Researcher: The target is a NUDIX hydrolase from Flavobacteriaceae, with the sequence: MREEISVTTDAVVFYKSNSGISVLLIKRKNQPFKDSWALPGGFLEPEETLKKACERELKEETGLKIKNWTQIGVYDKVDRDPRKRIISIAFACLLTQRPIAKAADDAKEVSWEILPIRQDFSLAFDHQQIIEDAMLKLNIKNEISHT

The starting nanobody, numbered sequentially along its chain, is: EVQLQASGGGLVQAGGSLRLSCAASGRTSSTLTTAWFRQAPGKEREFVTAISWLGLFTSYTDSVKGRFTISRDNAKNTVYLEMNSLKPEDTAVYYCATSSDWNVFPLSRREFYNYWGQGTQVTVSS

Modeller: All structures and outcomes here come from computation rather than experiment.

Researcher: What happens with Thr31Ile in the binder's CDR1 and Leu54Ser in CDR2?

Modeller: Predicted binding is much weaker, with no reliable pose. Thr31 rested against the target's Gln129, while Leu54 lay against Glu132, Met135 and Leu136 on a target helix. Serine is probably too small and polar to cover that greasy patch, though either edit could contribute. The starting design remains the parent sequence.

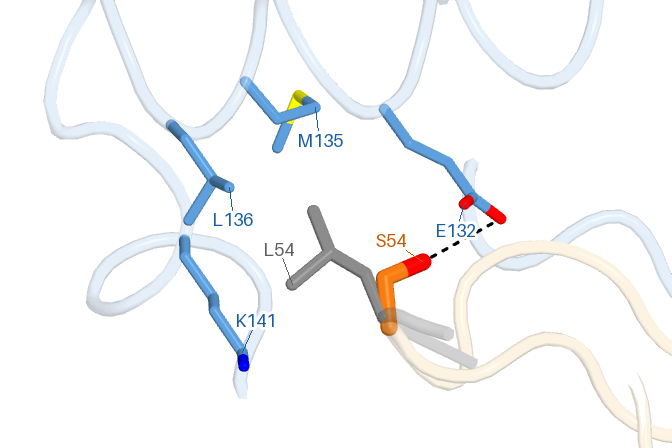
Leu54Ser beside the target's Glu132, Met135, Leu136 and Lys141, with the old side chain gray, the new one orange and target residues blue. Each close-up shows one of several predicted models, with close polar atoms joined by dashes; the text goes by what most predictions agree on, which may be fewer bonds.

Researcher: And Ser52Asn in CDR2 with Pro106Glu in CDR3?

Modeller: This is a far poorer predicted binder, with no dependable placement. Ser52 hydrogen-bonded to the target's Glu132, and the longer asparagine may not fit that geometry. Pro106 only grazed the target's Asp120, which a glutamate might repel. Neither edit is kept.

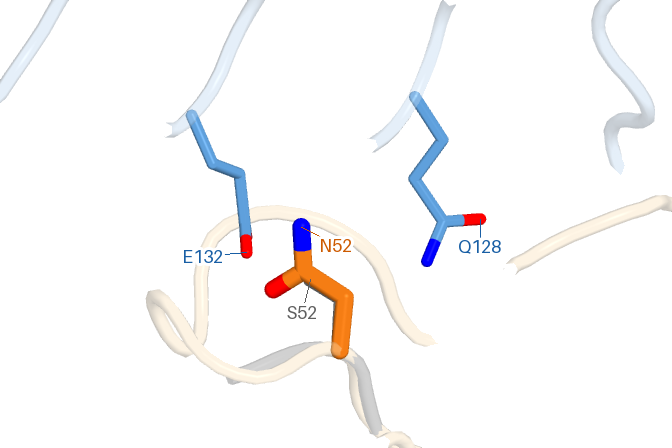
Ser52Asn with the target's Gln128 and Glu132.

Researcher: What does Trp53Arg, in CDR2, do alone?

Modeller: It makes a better predicted binder. Arginine keeps tryptophan's backbone hydrogen bond to the target's Glu132 and adds a salt bridge to Asp133, so a positive charge seems to suit this acidic stretch of helix. The binder's Leu56 also gains contact with the target's Pro116, while Trp102 in CDR3 loses Lys77 and Asp126. This mutant becomes the parent sequence.

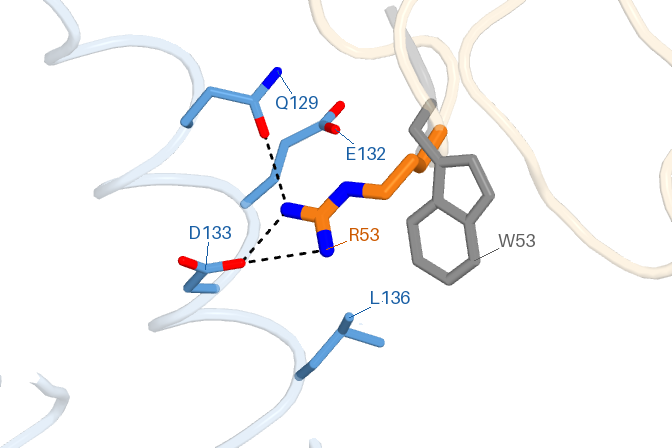
Trp53Arg near the target's Gln129, Glu132, Asp133 and Leu136.

Researcher: How does Arg53Leu fare with Leu107Tyr and Arg109Asn in CDR3?

Modeller: Predicted binding is far weaker. Leu53 retains the backbone bond to Glu132 but cannot pair with Asp133, and Asn109 gives up arginine's salt bridge to the target's Asp79. Tyr107 hydrogen-bonds to the target's Gln128, which leucine only brushed, and the binder's Ser59 gains a bond to Asp120. The two lost charge pairs plausibly outweigh those gains, and the parent sequence stands.

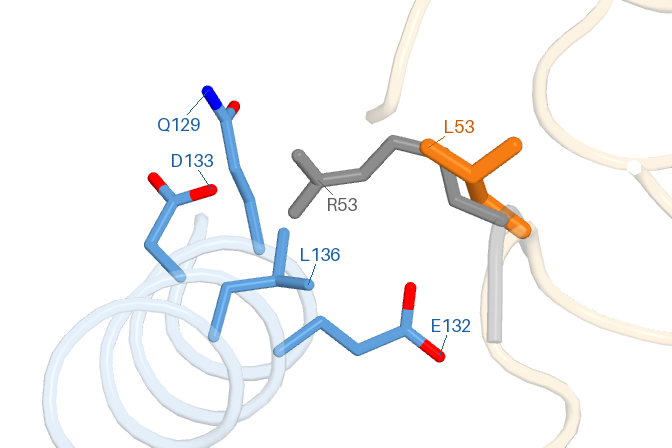
Arg53Leu near the target's Gln129, Glu132, Asp133 and Leu136.

Researcher: What about Arg53Trp, Leu54Ser and Leu56Val, all in CDR2?

Modeller: The mutant is a much poorer predicted binder and has no trustworthy pose. Leu56 nestled among the target's Leu115, Pro116, Glu132, Met135 and Ile144, with its backbone bonded to Ile117 and Glu132. The shorter valine may underfill that largely hydrophobic site, but the edits also remove the charge at 53 and the leucine at 54. All three are dropped.

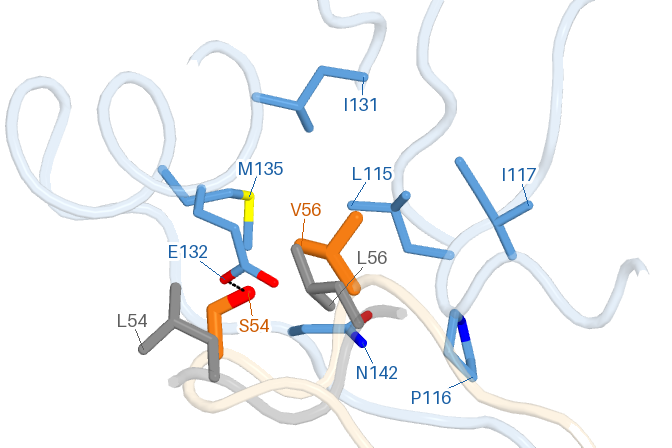
Leu56Val and Leu54Ser among target residues including Leu115, Pro116, Ile117, Glu132 and Met135.

Researcher: Suppose the same loop takes Ser52Leu, Arg53Ile and Leu54Trp.

Modeller: Predicted binding is again much weaker, and the placement is uncertain. Leucine cannot supply Ser52's side-chain bond to Glu132, nor isoleucine the salt bridge to Asp133. Tryptophan is hydrophobic but may be too bulky for Leu54's place against Met135 and Leu136. None is carried forward.

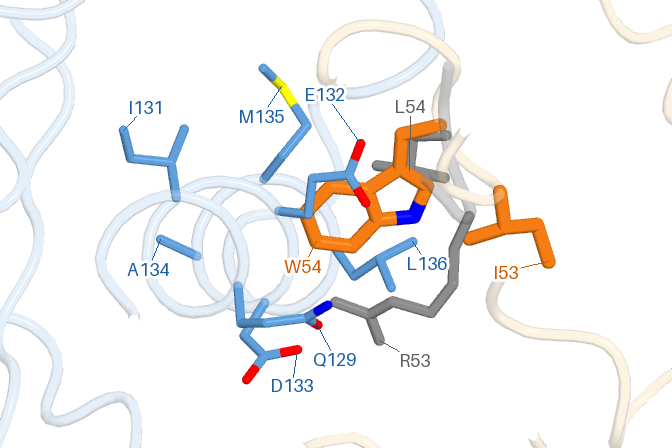
Leu54Trp and Arg53Ile beside target residues including Glu132, Asp133, Met135 and Leu136.

Researcher: What comes of Leu54Arg with Thr58Lys, also in CDR2?

Modeller: A far poorer predicted binder, lacking a credible pose. Thr58 had only a glancing contact with the target's Gln119. Leu54 touched Lys141 as well as the helix, so arginine would bring a positive charge to a greasy patch beside another positive charge. That is the likelier problem, though it is not isolated, and the parent sequence is unchanged.

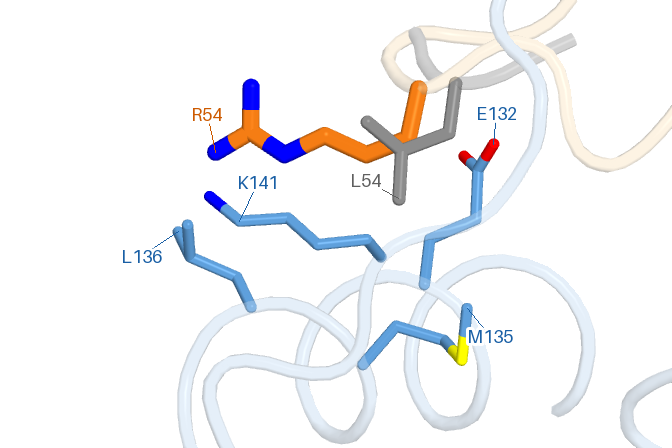
Leu54Arg with the target's Glu132, Met135, Leu136 and Lys141.

Researcher: And Leu54Asn, Leu56Phe and Phe57Thr together?

Modeller: Predicted binding is far weaker, with no settled pose. Phe57, in CDR2, sat among the target's Ile117, Leu123, Gln128, Ile131 and Glu132, between a loop and the helix. Threonine would probably leave a gap there, while phenylalanine might crowd Leu56's site and asparagine makes position 54 polar. The set is discarded.

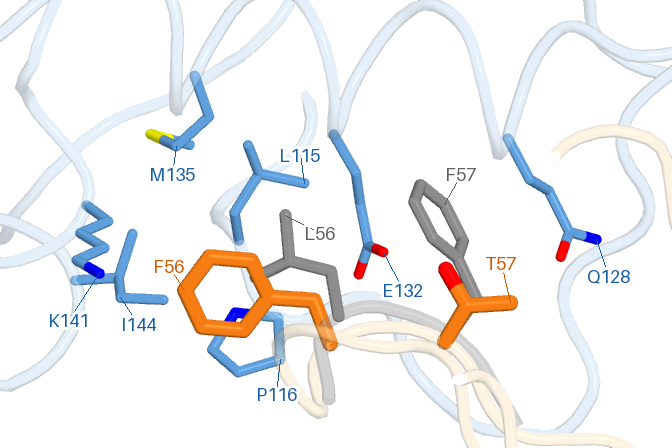
Leu56Phe and Phe57Thr with target residues including Leu115, Pro116, Gln128, Glu132 and Met135.

Researcher: What of Leu54Pro, Leu56Gly and Phe57Tyr?

Modeller: They give a much poorer predicted binder that cannot be placed reliably. Proline lacks the backbone NH that could bond to Glu132, and glycine has no side chain to set against Leu115 and Met135. Tyrosine keeps the ring but adds a hydroxyl in a largely nonpolar site. Their separate effects are unknown, and none is retained.

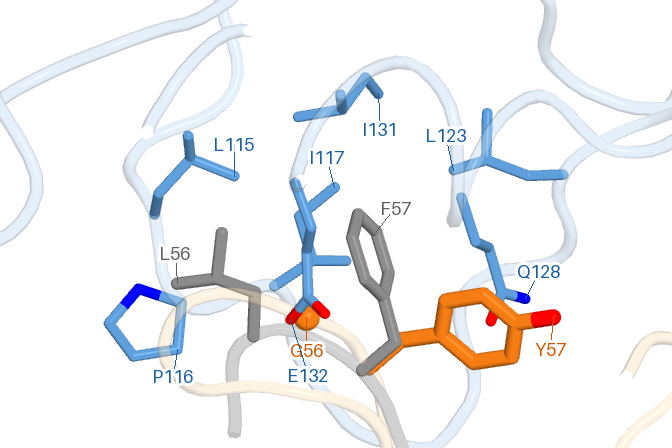
Leu56Gly and Phe57Tyr with target residues including Leu115, Ile117, Leu123 and Ile131.

Researcher: What does Leu54Asn do by itself?

Modeller: Predicted binding is much weaker, and this edit alone is enough to leave the pose unresolved. Asparagine is close to leucine in size but polar, which suggests that Met135 and Leu136 need a hydrophobic partner. It also means that the other edits in mutants lacking Leu54 need not be harmful themselves. Leu54 stays.

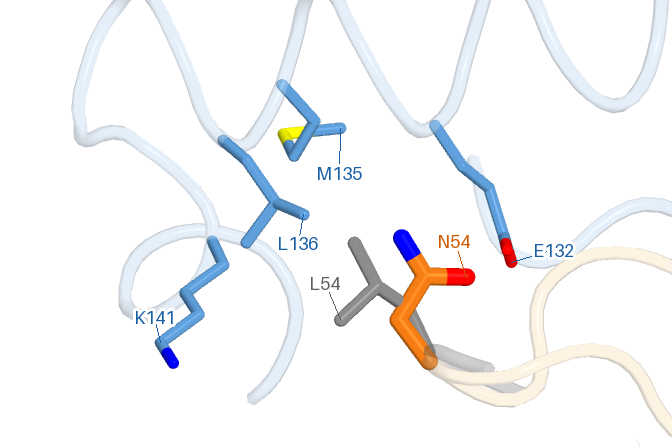
Leu54Asn with the target's Glu132, Met135, Leu136 and Lys141.

Researcher: How about Ser52Arg with Trp102Leu?

Modeller: That is a poorer predicted binder. Arg52 lies against Gln128 and Glu132 and replaces serine's hydrogen bond with a salt bridge to Glu132. However, binder residues 53, 54 and 56 all lose their backbone bonds to that glutamate, so the long side chain may disrupt a network worth more than one charge pair. Position 102 only skims Gln129 with either residue. Both edits are left behind.

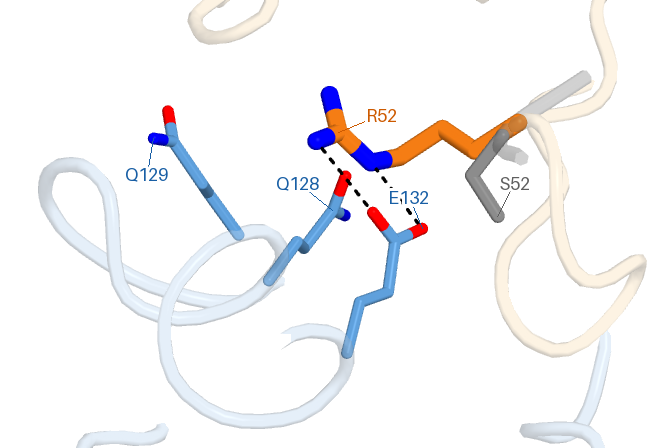
Ser52Arg beside the target's Gln128, Gln129 and Glu132.

Researcher: And Leu54Gln with Phe57Lys?

Modeller: Predicted binding is far weaker, without a convincing pose. Glutamine puts a polar group where leucine met Met135 and Leu136, and lysine would put a charge where the ring met Ile117, Leu123 and Ile131. Both probably suit those surfaces badly, and neither is adopted.

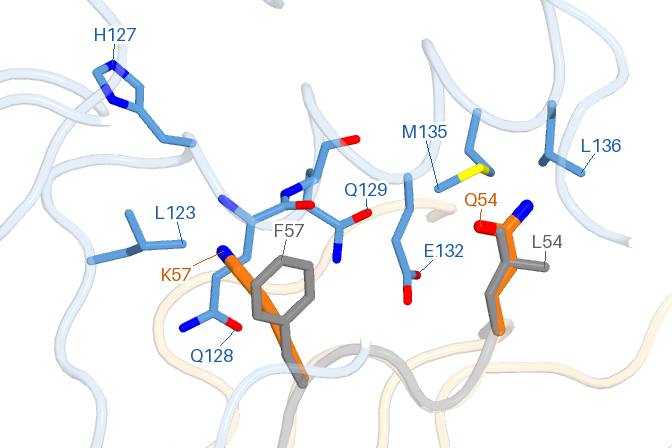
Phe57Lys and Leu54Gln with target residues including Leu123, Gln128, Glu132, Met135 and Leu136.

Researcher: What happens with Arg53Trp, Leu54Ser and Phe57Leu?

Modeller: The result is a much poorer predicted binder with no firm placement. Leucine at 57 could still offer a nonpolar surface to Ile117 and Leu123, but it arrives with the loss of Arg53's charge and Leu54's side chain. The latter may be explanation enough. The parent sequence stays as it is.

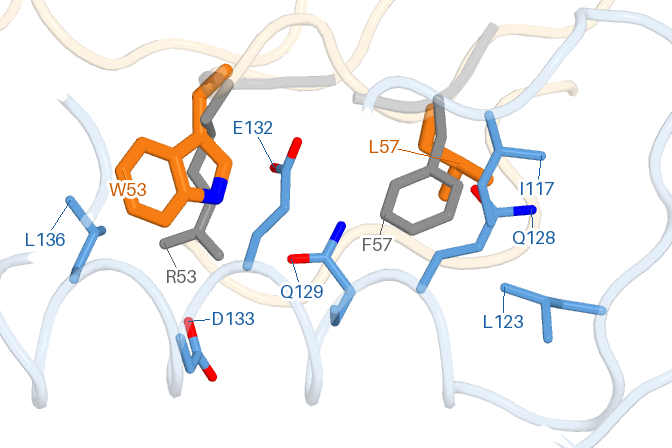
Phe57Leu and Arg53Trp with target residues including Ile117, Leu123, Glu132 and Asp133.

Researcher: What about Pro106Arg and Phe112Asp, both in CDR3?

Modeller: Predicted binding is stronger. Pro106 had no lasting contact in the parent sequence, whereas Arg106 forms a salt bridge with Asp79 in a target loop. Phe112 only grazed the target's Lys77, and Asp112 makes no stable contact. The new charge pair is the likely gain, although the edits are not separated. Both join the parent sequence.

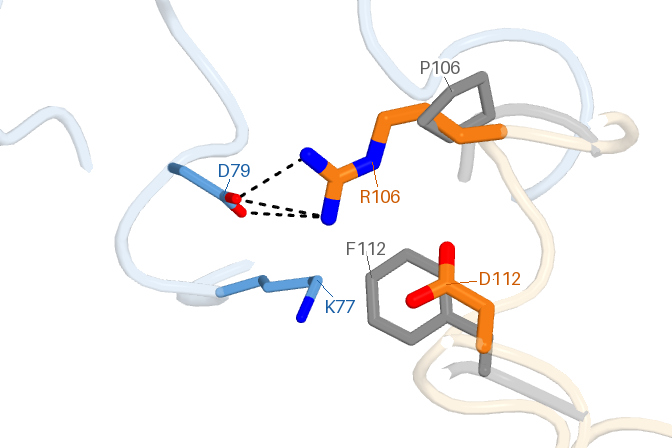
Pro106Arg and Phe112Asp with the target's Lys77 and Asp79.

Researcher: And Leu32Val in CDR1 with Leu107Gly and Arg110Pro in CDR3?

Modeller: This mutant is a better predicted binder, and its pose shifts. Leu32 had no persistent contact, but Val32 bonds through its backbone to Gln128 and rests against Gln129. Gly107 gives up a faint touch on Gln128, and position 110 stays off the target. Elsewhere, the binder's Thr33 gains a hydrogen bond to Gln128, Ser52 settles against that residue and Phe57 reaches Leu115, while Arg53 loses salt bridges to Glu132 and Asp133. A closer fit around Gln128 may explain the gain, but no single edit can take the credit. All three are kept.

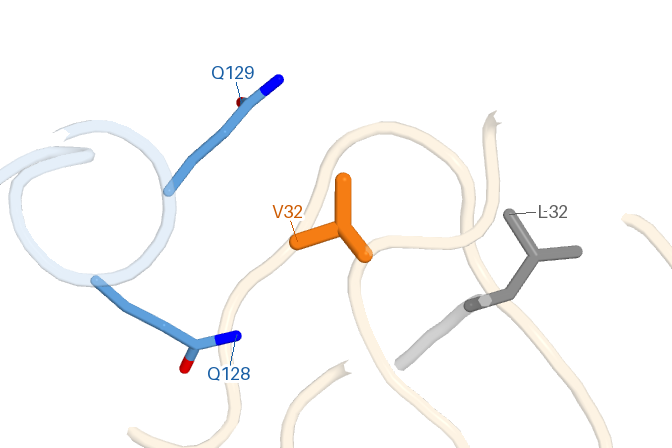
Leu32Val beside the target's Gln128 and Gln129.

Researcher: Which design is best overall?

Modeller: That last mutant, which carries Leu32Val, Trp53Arg, Pro106Arg, Leu107Gly, Arg110Pro and Phe112Asp. It is a far better predicted binder than the start, with a confidently modelled interface. Its sequence is: EVQLQASGGGLVQAGGSLRLSCAASGRTSSTVTTAWFRQAPGKEREFVTAISRLGLFTSYTDSVKGRFTISRDNAKNTVYLEMNSLKPEDTAVYYCATSSDWNVFRGSRPEDYNYWGQGTQVTVSS

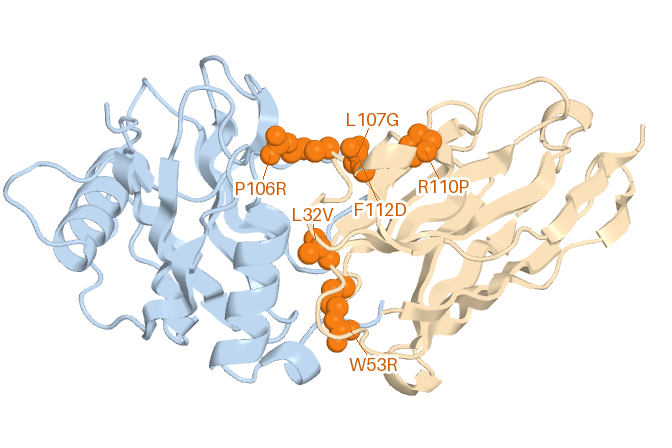
The final complex, with the target pale blue, the binder pale orange and side chains that differ from the start as orange spheres.

Researcher: So what does this target want from a binder?

Modeller: The predictions favor a CDR2 that sets hydrophobic side chains against the target's helix and neighboring loop: Leu54 on Met135 and Leu136, Leu56 by Leu115, Pro116 and Ile144, and Phe57 among Ile117, Leu123 and Ile131. The evidence is firmest for Leu54, since the other two never change without it.

They also favor hydrogen bonds around two target residues. Glu132 pairs with the small Ser52 and the backbone at 53, 54 and 56, while Gln128 pairs with Thr33 and the backbones of Val32 and Val104. In CDR3, Phe105 adds contact with the target's Phe121, Ser122 and Leu123.

Arginine is favored at 53 and probably at 106, though neither keeps its salt bridge in the final pose, where Arg106 lies against the target's Phe33. The changes to avoid are replacing Leu54, especially with a polar residue, and probably enlarging position 52 at the expense of the backbone bonds to Glu132.